The starting design is a 66-residue minibinder that lays two helices across its target, a hydrogenase (the sequence may cover just one domain).

Target sequence: MKINAQDLTKIVERYHNEKSSLISVLQDVQEKYNWLPPEALRLISNRLCIPLIDVYSVATFYRAFSLTPRGKHVVTVCLGTACHVRGAPTVLDRVKNKLKIEPGCTTADENFTLESVNCLGACALAPIVVVDGKYYGQSTVQKVDQIIDQYKKKKHKRKVTRKRKK

Starting design: SPPFYYDAKDPERREILLEIVDRYVERIRRAKVSPELKRELAREFAEILRANGYEEPARIFERRLQ

Modelled complex:
């Protein structure tokens, strides 16, 4: 995700450019971008007059902060024995080609993270693809395309936090 | 307070820096991102450490990430 300096400036100004608001600023930046990009940390450091190493000290201390990109959606392909026999490797290959990443990686636009697991315990549904906890059983190559495409419309740039409901 | 230390011999500053290094090494190792991006993030942080005069923590960080 590309950094917008004006949006970051607004976040810092929301807290009146106060150094004591660093954690709140970092929380809002992570809400907007789904992680703490180094470019954002540099801008925060400059705007709050906090040494960049001290910004990193705070960001690394709290486990809730993400210092590496995370996919907005997590796609999991089951490679357990039942799924494997019923074509999970072919399904996984299609997902890899559709997303242009390997398992354990995140797409360049930070929309997807791809994982593989060895067992989900739902053999009757094989082959299984899971996206954000939703199970798609008996997945085919065609279903993979449809599944992924429906999540592409929900780009992370337009994500509005649900904090006001939770 | 001043934005940086010039004296790498300050034991309290050194301990804090090594804790930051340790935490960030683990974050990068566990990250679900490409090896190329891991190297880029690692390079950027090592440069931050060196720009602040923290040569030893930078070398430790790089060594732990191989």
């Amino acid at each position: 995700m590309k950094i917008n300096a004006q949006d970051l400036t607004k976040i810092v100004e929301r807290y009146h450019n106060e150094k004591s608001s660093l954690i709140s600023v970092l929380q809002d930046v992570q809400e907007k971008y789904n992680w703490l990009p180094p470019e954002a940390l540099r801008l925060i450091s400059n705007r709050l007059c906090i040494p960049l190493i001290d910004v990193y000290s705070v960001a690394t201390f709290y486990r809730a902060f993400s210092l590496t990109p995370r996919g907005k959606h997590v796609v999991t392909v089951c490679l357990g024995t039942a799924c494997h026999v019923r074509g999970a490797p072919t399904v996984l290959d299609r997902v890899k080609n559709k997303l242009k990443i390997e398992p354990g990686c995140t797409t360049a636009d930070e929309n997807f993270t791809l994982e593989s697991v060895n067992c989900l315990g739902a053999c009757a549904l094989a082959p299984i693809v899971v996206v954000d906890g939703k199970y798609y059983g008996q997945s085919t190559v065609q279903k993979v395309d449809q599944i992924i495409d429906q999540y592409k419309k929900k780009k992370h740039k337009r994500k509005v936090t649900r904090k006001r409901k939770k | 307070s001043p934005p940086f230390y010039y004296d790498a011999k300050d034991p309290e500053r050194r301990e804090i820096l090594l804790e930051i290094v340790d935490r960030y090494v683990e974050r990068i190792r566990r990250a679900k991102v490409s090896p190329e991006l891991k190297r880029e993030l690692a390079r950027e942080f090592a440069e931050i450490l060196r720009a602040n005069g923290y040569e030893e923590p930078a070398r430790i960080f790089e060594r732990r990430l191989q």

Every structure and outcome here is computed, so statements about binding reflect predicted interface quality, with no experiments behind them.

The binder's first helix runs along the target helix carrying I53, Y56 and T60. Its second helix meets the same patch and extends to target W35, P38 and R42, while the connecting loop lies near target T68, G104 and E115. Each variant is made from the best design so far, called the parent, and compared with it.

## I28L, K32R and L37E

Problem: Does this variant still hold onto the target as well as before?

Solution: No, it is predicted to hold on less well. In the parent, I28 has no steady target contact, loop residue K32 rests against target E115, and L37 in helix 2 meets target P69. A charged glutamate may suit that proline poorly, but the variant cannot be placed reliably and any of the mutations could be responsible.

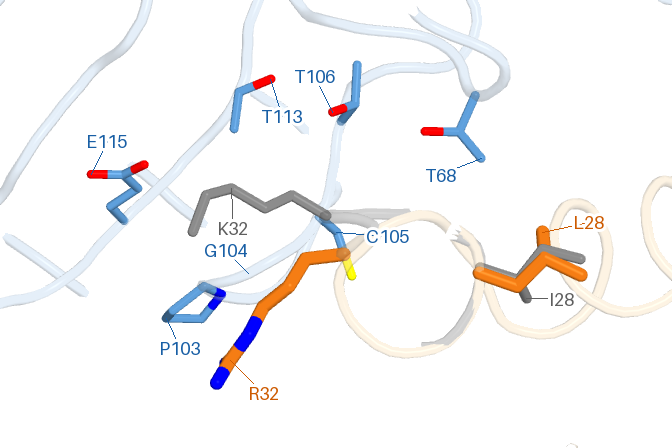
K32R and I28L laid onto the parent's pose near target T68, G104 and E115, with old side chains in gray, new ones in orange and target residues in blue. These views use one predicted model apiece and draw its polar contacts as dashes; a bond that most other predictions lack is treated as absent in the text.

## Y24L

Problem: Is Y24L expected to increase the binder's affinity for the target?

Solution: No, a decrease is expected. Y24 reaches from helix 1 to target Y56, T60 and L67. Leucine is hydrophobic but shorter and branched, so it may fit that space badly. Its own contacts are uncertain.

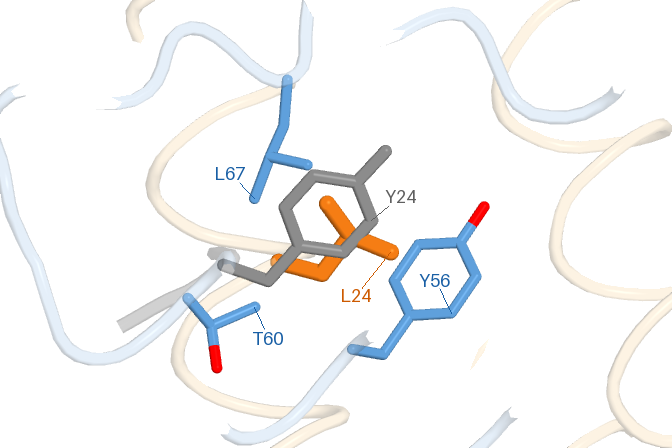
Y24L with target Y56, T60 and L67.

## R13L, L41F and F45V

Problem: Up, down or flat: where does binding go after these mutations?

Solution: Far down, by prediction. R13 has no steady partner, but L41 nestles among target W35, P38 and T68, and F45 covers target I53 and Y56. Enlarging one helix 2 side chain while shrinking the other could crowd one site and leave a gap next door, though there is no trustworthy structure to confirm it.

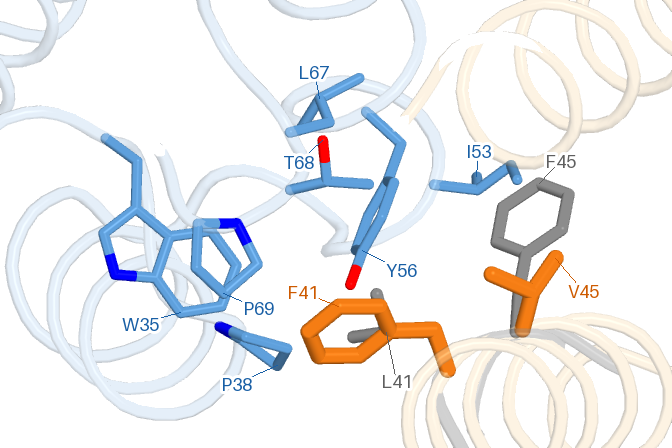
L41F and F45V laid onto the parent's pose, with target W35, P38, I53 and Y56.

## Y24F

Problem: Assume Y24F is introduced. Is binding predicted to drop?

Solution: Yes, it is predicted to drop. Phenylalanine keeps the ring that lies against target Y56, T60 and L67 and loses only the hydroxyl. That group may help seat an aromatic ring here, but the parent's contacts do not show how, and the variant's placement is unresolved.

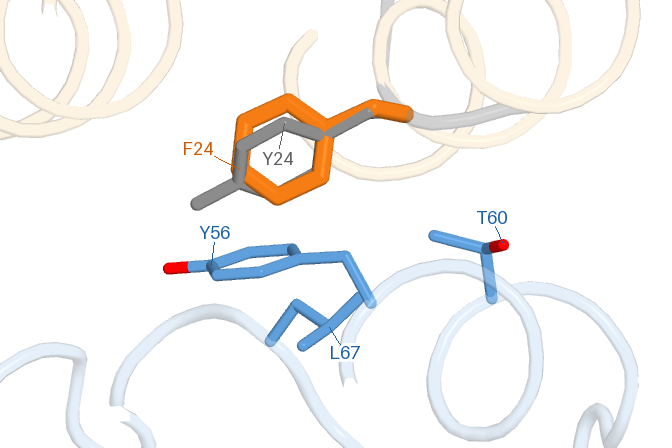
Y24F with target Y56, T60 and L67.

## K32Q, L41F and L49H

Problem: Do these mutations weaken or strengthen binding?

Solution: They weaken predicted binding greatly, leaving no dependable bound arrangement. K32Q removes a positive charge beside target E115, and L49H puts a polar ring where leucine grazes target I53. L41F again accompanies a large loss, which hints at limited room beside target W35 and P38 without isolating the cause.

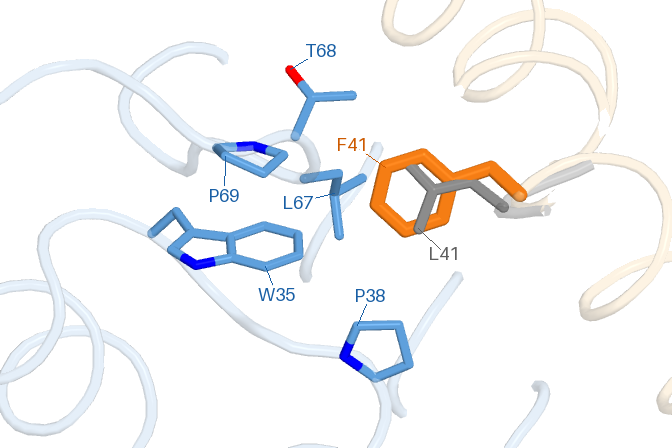
L41F laid onto the parent's pose, with target W35, P38 and T68.

## Y24E, R27L and K32W

Problem: How do these mutations affect the binder's recognition of the target?

Solution: Predicted recognition suffers badly. In the parent, R27 on helix 1 hydrogen-bonds to the target backbone at T60, Y62 and F65, which a leucine side chain cannot do. Y24E brings charge into a largely nonpolar site, and K32W adds bulk to the loop. All are plausible costs, but the new contacts are unknown.

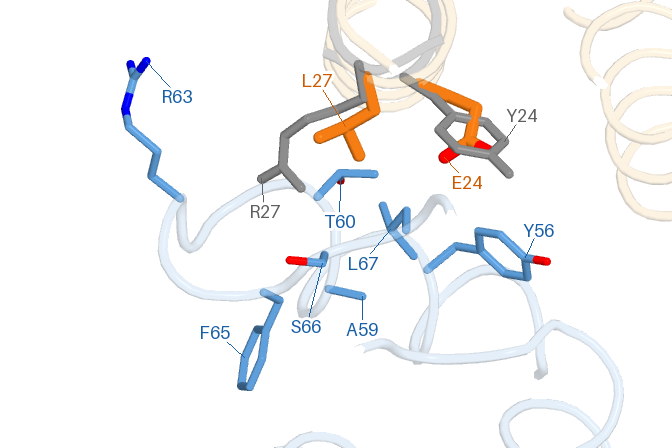
R27L and Y24E laid onto the parent's pose, with target Y56, T60, F65 and L67.

## R23Y

Problem: Does the R23Y variant hold onto the target as well as its parent?

Solution: No, its predicted hold is far weaker. R23 in helix 1 lies along target T60 and F61. A rigid ring may be unable to follow that surface as flexible arginine does, although the variant cannot be positioned well enough to tell.

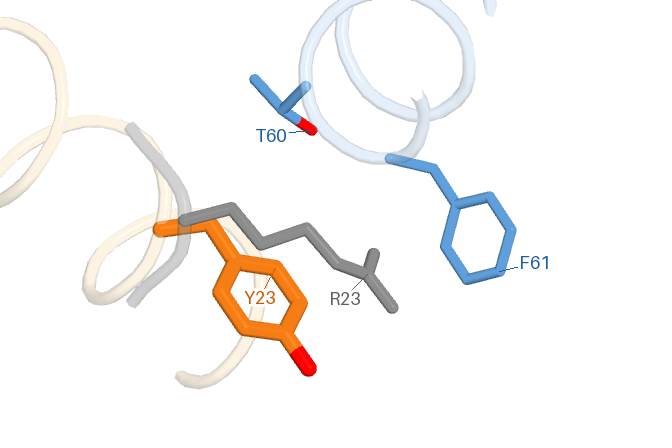
R23Y with target T60 and F61.

## I48V

Problem: Is I48V expected to increase affinity?

Solution: Yes, an increase is expected. Isoleucine at this helix 2 position touches target L52 and Y56, whereas valine touches target L52 and I53. Binder K32 also gains contact with target G104. Trimming one carbon keeps the side chain hydrophobic and may let the binder settle more comfortably. This variant replaces the starting design as the parent.

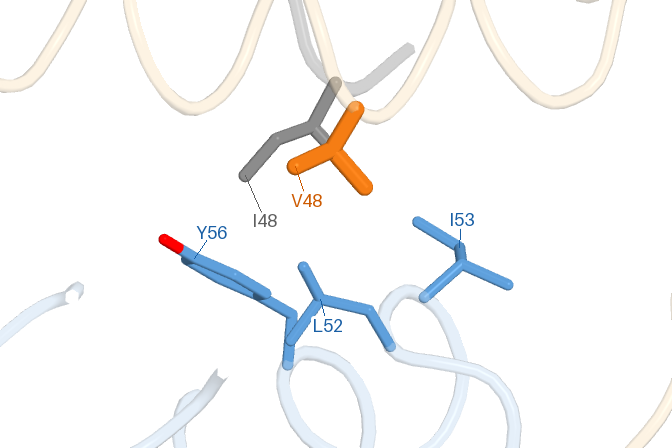
I48V with target L52, I53 and Y56.

## F4S, R27N and K32R

Problem: Is binding up, down or flat after these mutations?

Solution: Down, in the prediction. F4S gives up a contact with target D54. The shorter N27 still touches target L67 but loses arginine's hydrogen bonds to the target backbone. R32 preserves the hydrogen bonds to target T106 and the salt bridge with target E115, so the other two mutations look the likelier causes.

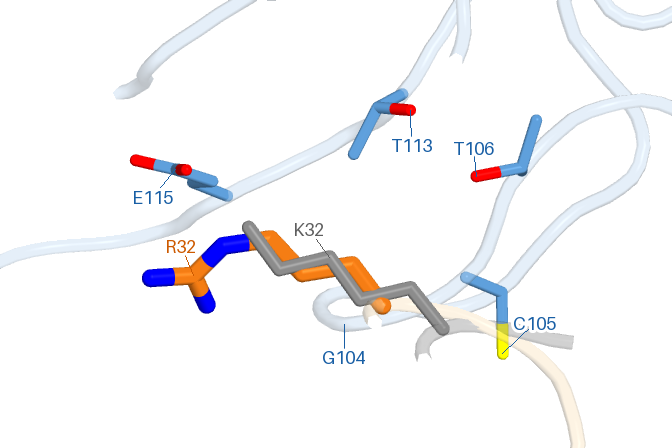
K32R with target G104, T106, T113 and E115.

## I28L

Problem: Suppose I28L is introduced alone. Is binding predicted to drop?

Solution: No, it is predicted to rise. Isoleucine makes no steady target contact, and leucine only brushes target T68, which explains little. Leucine generally suits helices better, so it may steady the end of helix 1. The mutation is carried forward, even though it earlier belonged to a losing combination.

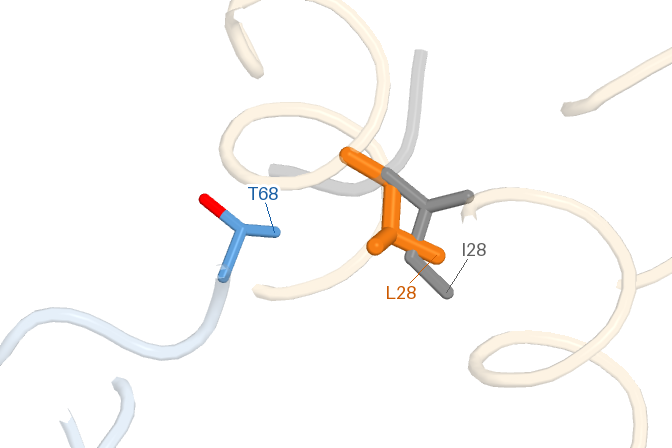
I28L with target T68.

## I20V, K32R and L37E

Problem: Does this combination weaken or strengthen binding?

Solution: It weakens predicted binding. Shortening I20 in helix 1 keeps its contact with target S57 but loses target I53. E37 no longer meets target P69, and binder R27 slips away from target L67. Since R32 retains the salt bridge with target E115, lost hydrophobic contact is a reasonable explanation.

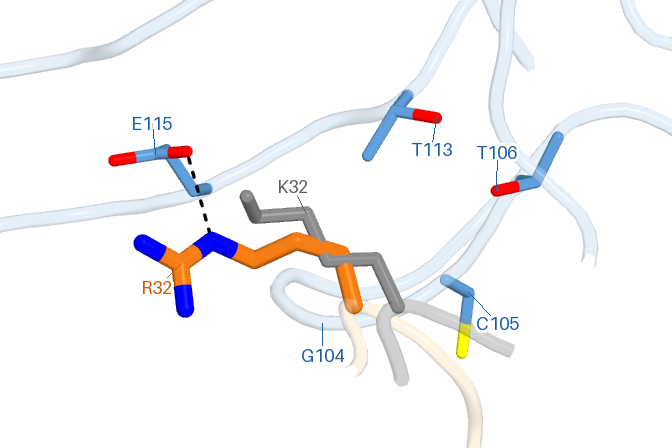
K32R with target G104, C105, T106 and E115.

## V33I, E44D and N52H

Problem: What do these mutations do to recognition of the target?

Solution: Predicted recognition improves. In the loop, the larger I33 reaches target T68 as well as P69. On helix 2, D44 keeps the salt bridge to target R42, and H52 leans on target L52 and I53, where asparagine had no steady contact.

The wider coverage may outweigh the contacts lost between binder K32 and target C105 and between binder V48 and target I53. No mutation earns the credit alone, and all three join the parent.

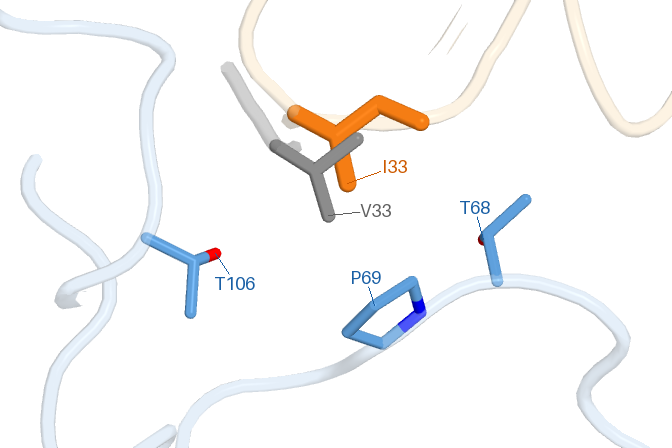
V33I with target T68, P69 and T106.

## L17I, Y24M and K32R

Problem: Does this variant still hold on as well as before?

Solution: Yes, and it is predicted to hold even better. M24 keeps contact with target Y56 and T60 but not L67, and I17 only skims target I53. R32 trades its links to target T106, T113 and E115 for contact with C105. Elsewhere, binder R13 gains a salt bridge with target D54 and V48 reaches target Y56, while I33 loses target P69.

Flexible, unbranched methionine may adapt where leucine and phenylalanine could not, but the parent has changed since then and its effect is not isolated. All three mutations are carried forward.

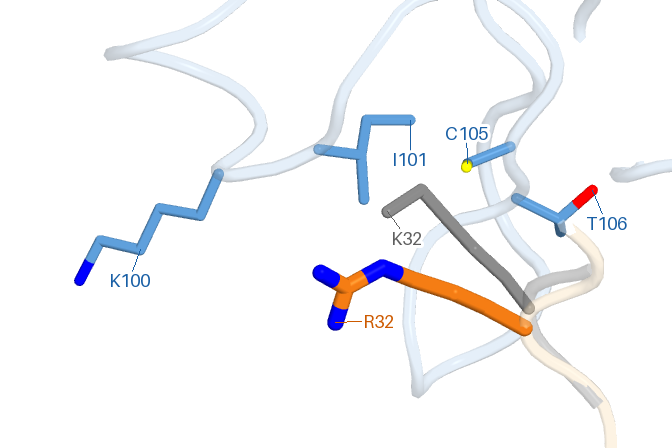
K32R with target K100, I101, C105 and T106, the old binder laid onto the new pose.

## R27N

Problem: Is R27N alone expected to raise affinity?

Solution: No, a decrease is expected. Asparagine stays beside target L67 but seems too short to bond with the target backbone at T60, Y62 and F65. Gains elsewhere, including a hydrogen bond from binder H52 to the backbone of target I53, apparently do not compensate.

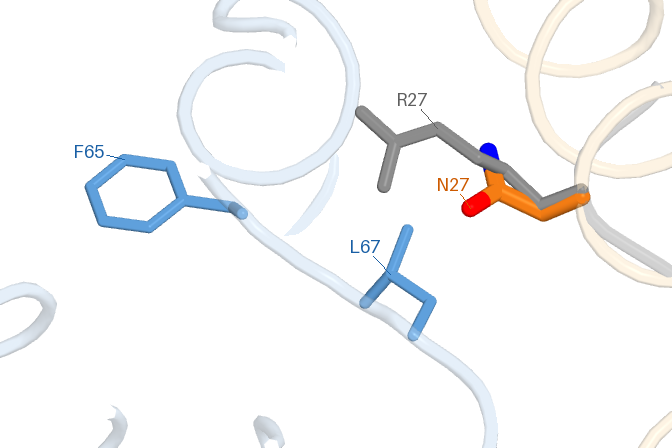
R27N with target F65 and L67, the old binder laid onto the new pose.

## R27L

Problem: Up, down or flat: binding after R27L?

Solution: Sharply down, as computed. Leucine also touches target L67 and forfeits the backbone hydrogen bonds, while binder I17 and L49 gain contact with target I53. It may fare worse than asparagine because it offers nothing polar to a stretch of backbone that suits hydrogen-bond donors.

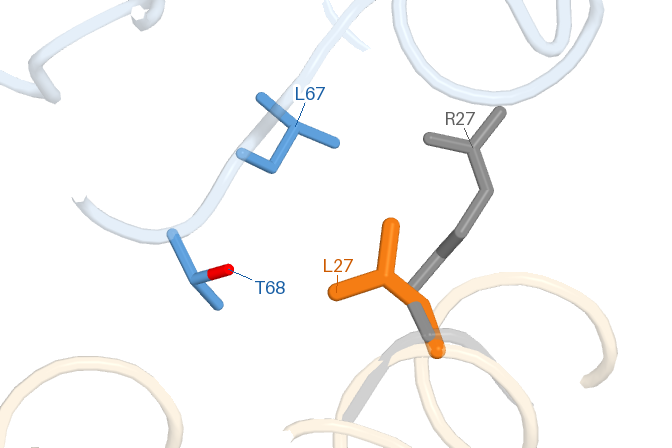
R27L with target L67 and T68, the old binder laid onto the new pose.

## R32M, L37I and F45A

Problem: Assume these mutations are made. Is binding predicted to drop?

Solution: Yes, it is predicted to drop steeply, with no clear bound position. R32M removes a charge near target C105, and L37I changes the branching beside target P69. F45A is the most drastic change, stripping away the ring that covers target I53 and Y56, so it is the leading suspect.

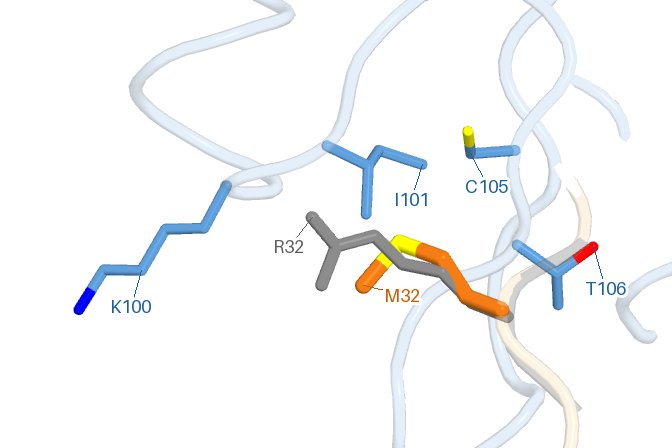
R32M laid onto the parent's pose, with target K100, I101, C105 and T106.

## R13I, A31L and F45H

Problem: Do these mutations weaken or strengthen binding?

Solution: They weaken predicted binding severely. I13 cannot form arginine's salt bridge with target D54, L31 may crowd target T68, and H45 offers target I53 and Y56 a more polar ring. With the variant's placement uncertain and the changes made together, the blame cannot be divided. The parent stays.

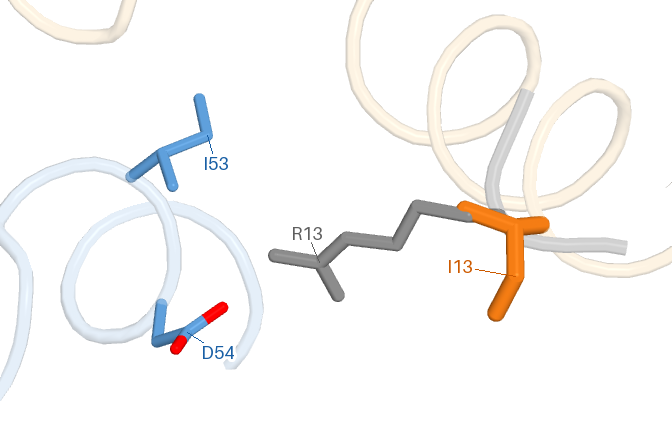
R13I laid onto the parent's pose, with target I53 and D54.

## What this target wants

The best design carries L17I, Y24M, I28L, K32R, V33I, E44D, I48V and N52H. Its interface is confidently modelled, and its predicted binding is far better than the starting design's.

Final design: SPPFYYDAKDPERREIILEIVDRMVERLRRARISPELKRELARDFAEVLRAHGYEEPARIFERRLQ

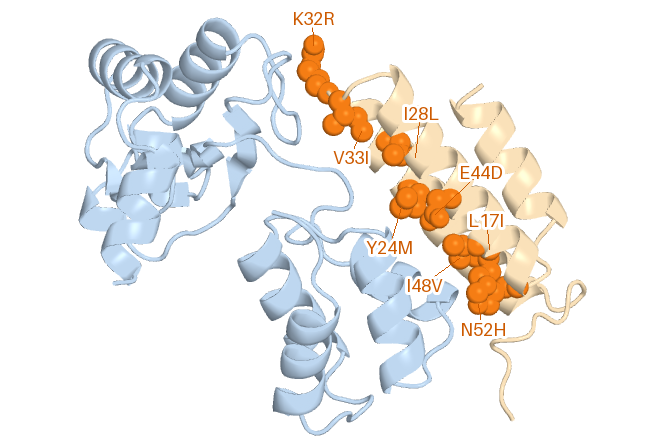
The whole final complex, with the target in pale blue, the binder in pale orange and side chains that differ from the start as orange spheres.

The predictions favor well-fitted, mostly hydrophobic cover over target L52, I53 and Y56, supplied by binder I20, M24, F45 and a compact V48, with the ring of H52 alongside. Binder L41, L37 and I33 extend that cover toward target W35, P38, T68 and P69, and leucine is preferred to isoleucine at binder position 28.

On helix 1 they favor two arginines, each supported by single mutations: R27 to hydrogen-bond with the target backbone, and R23 to lie along target T60 and F61. Binder R13 and D44 supply opposite charges to target D54 and R42, though neither is tested alone.

The predictions argue against a short or nonpolar residue at binder position 27, tyrosine at 23, and leucine or phenylalanine at 24. Less directly, because the evidence comes from combinations, they also discourage a smaller or more polar residue at 45, phenylalanine at 41 and glutamate at 37.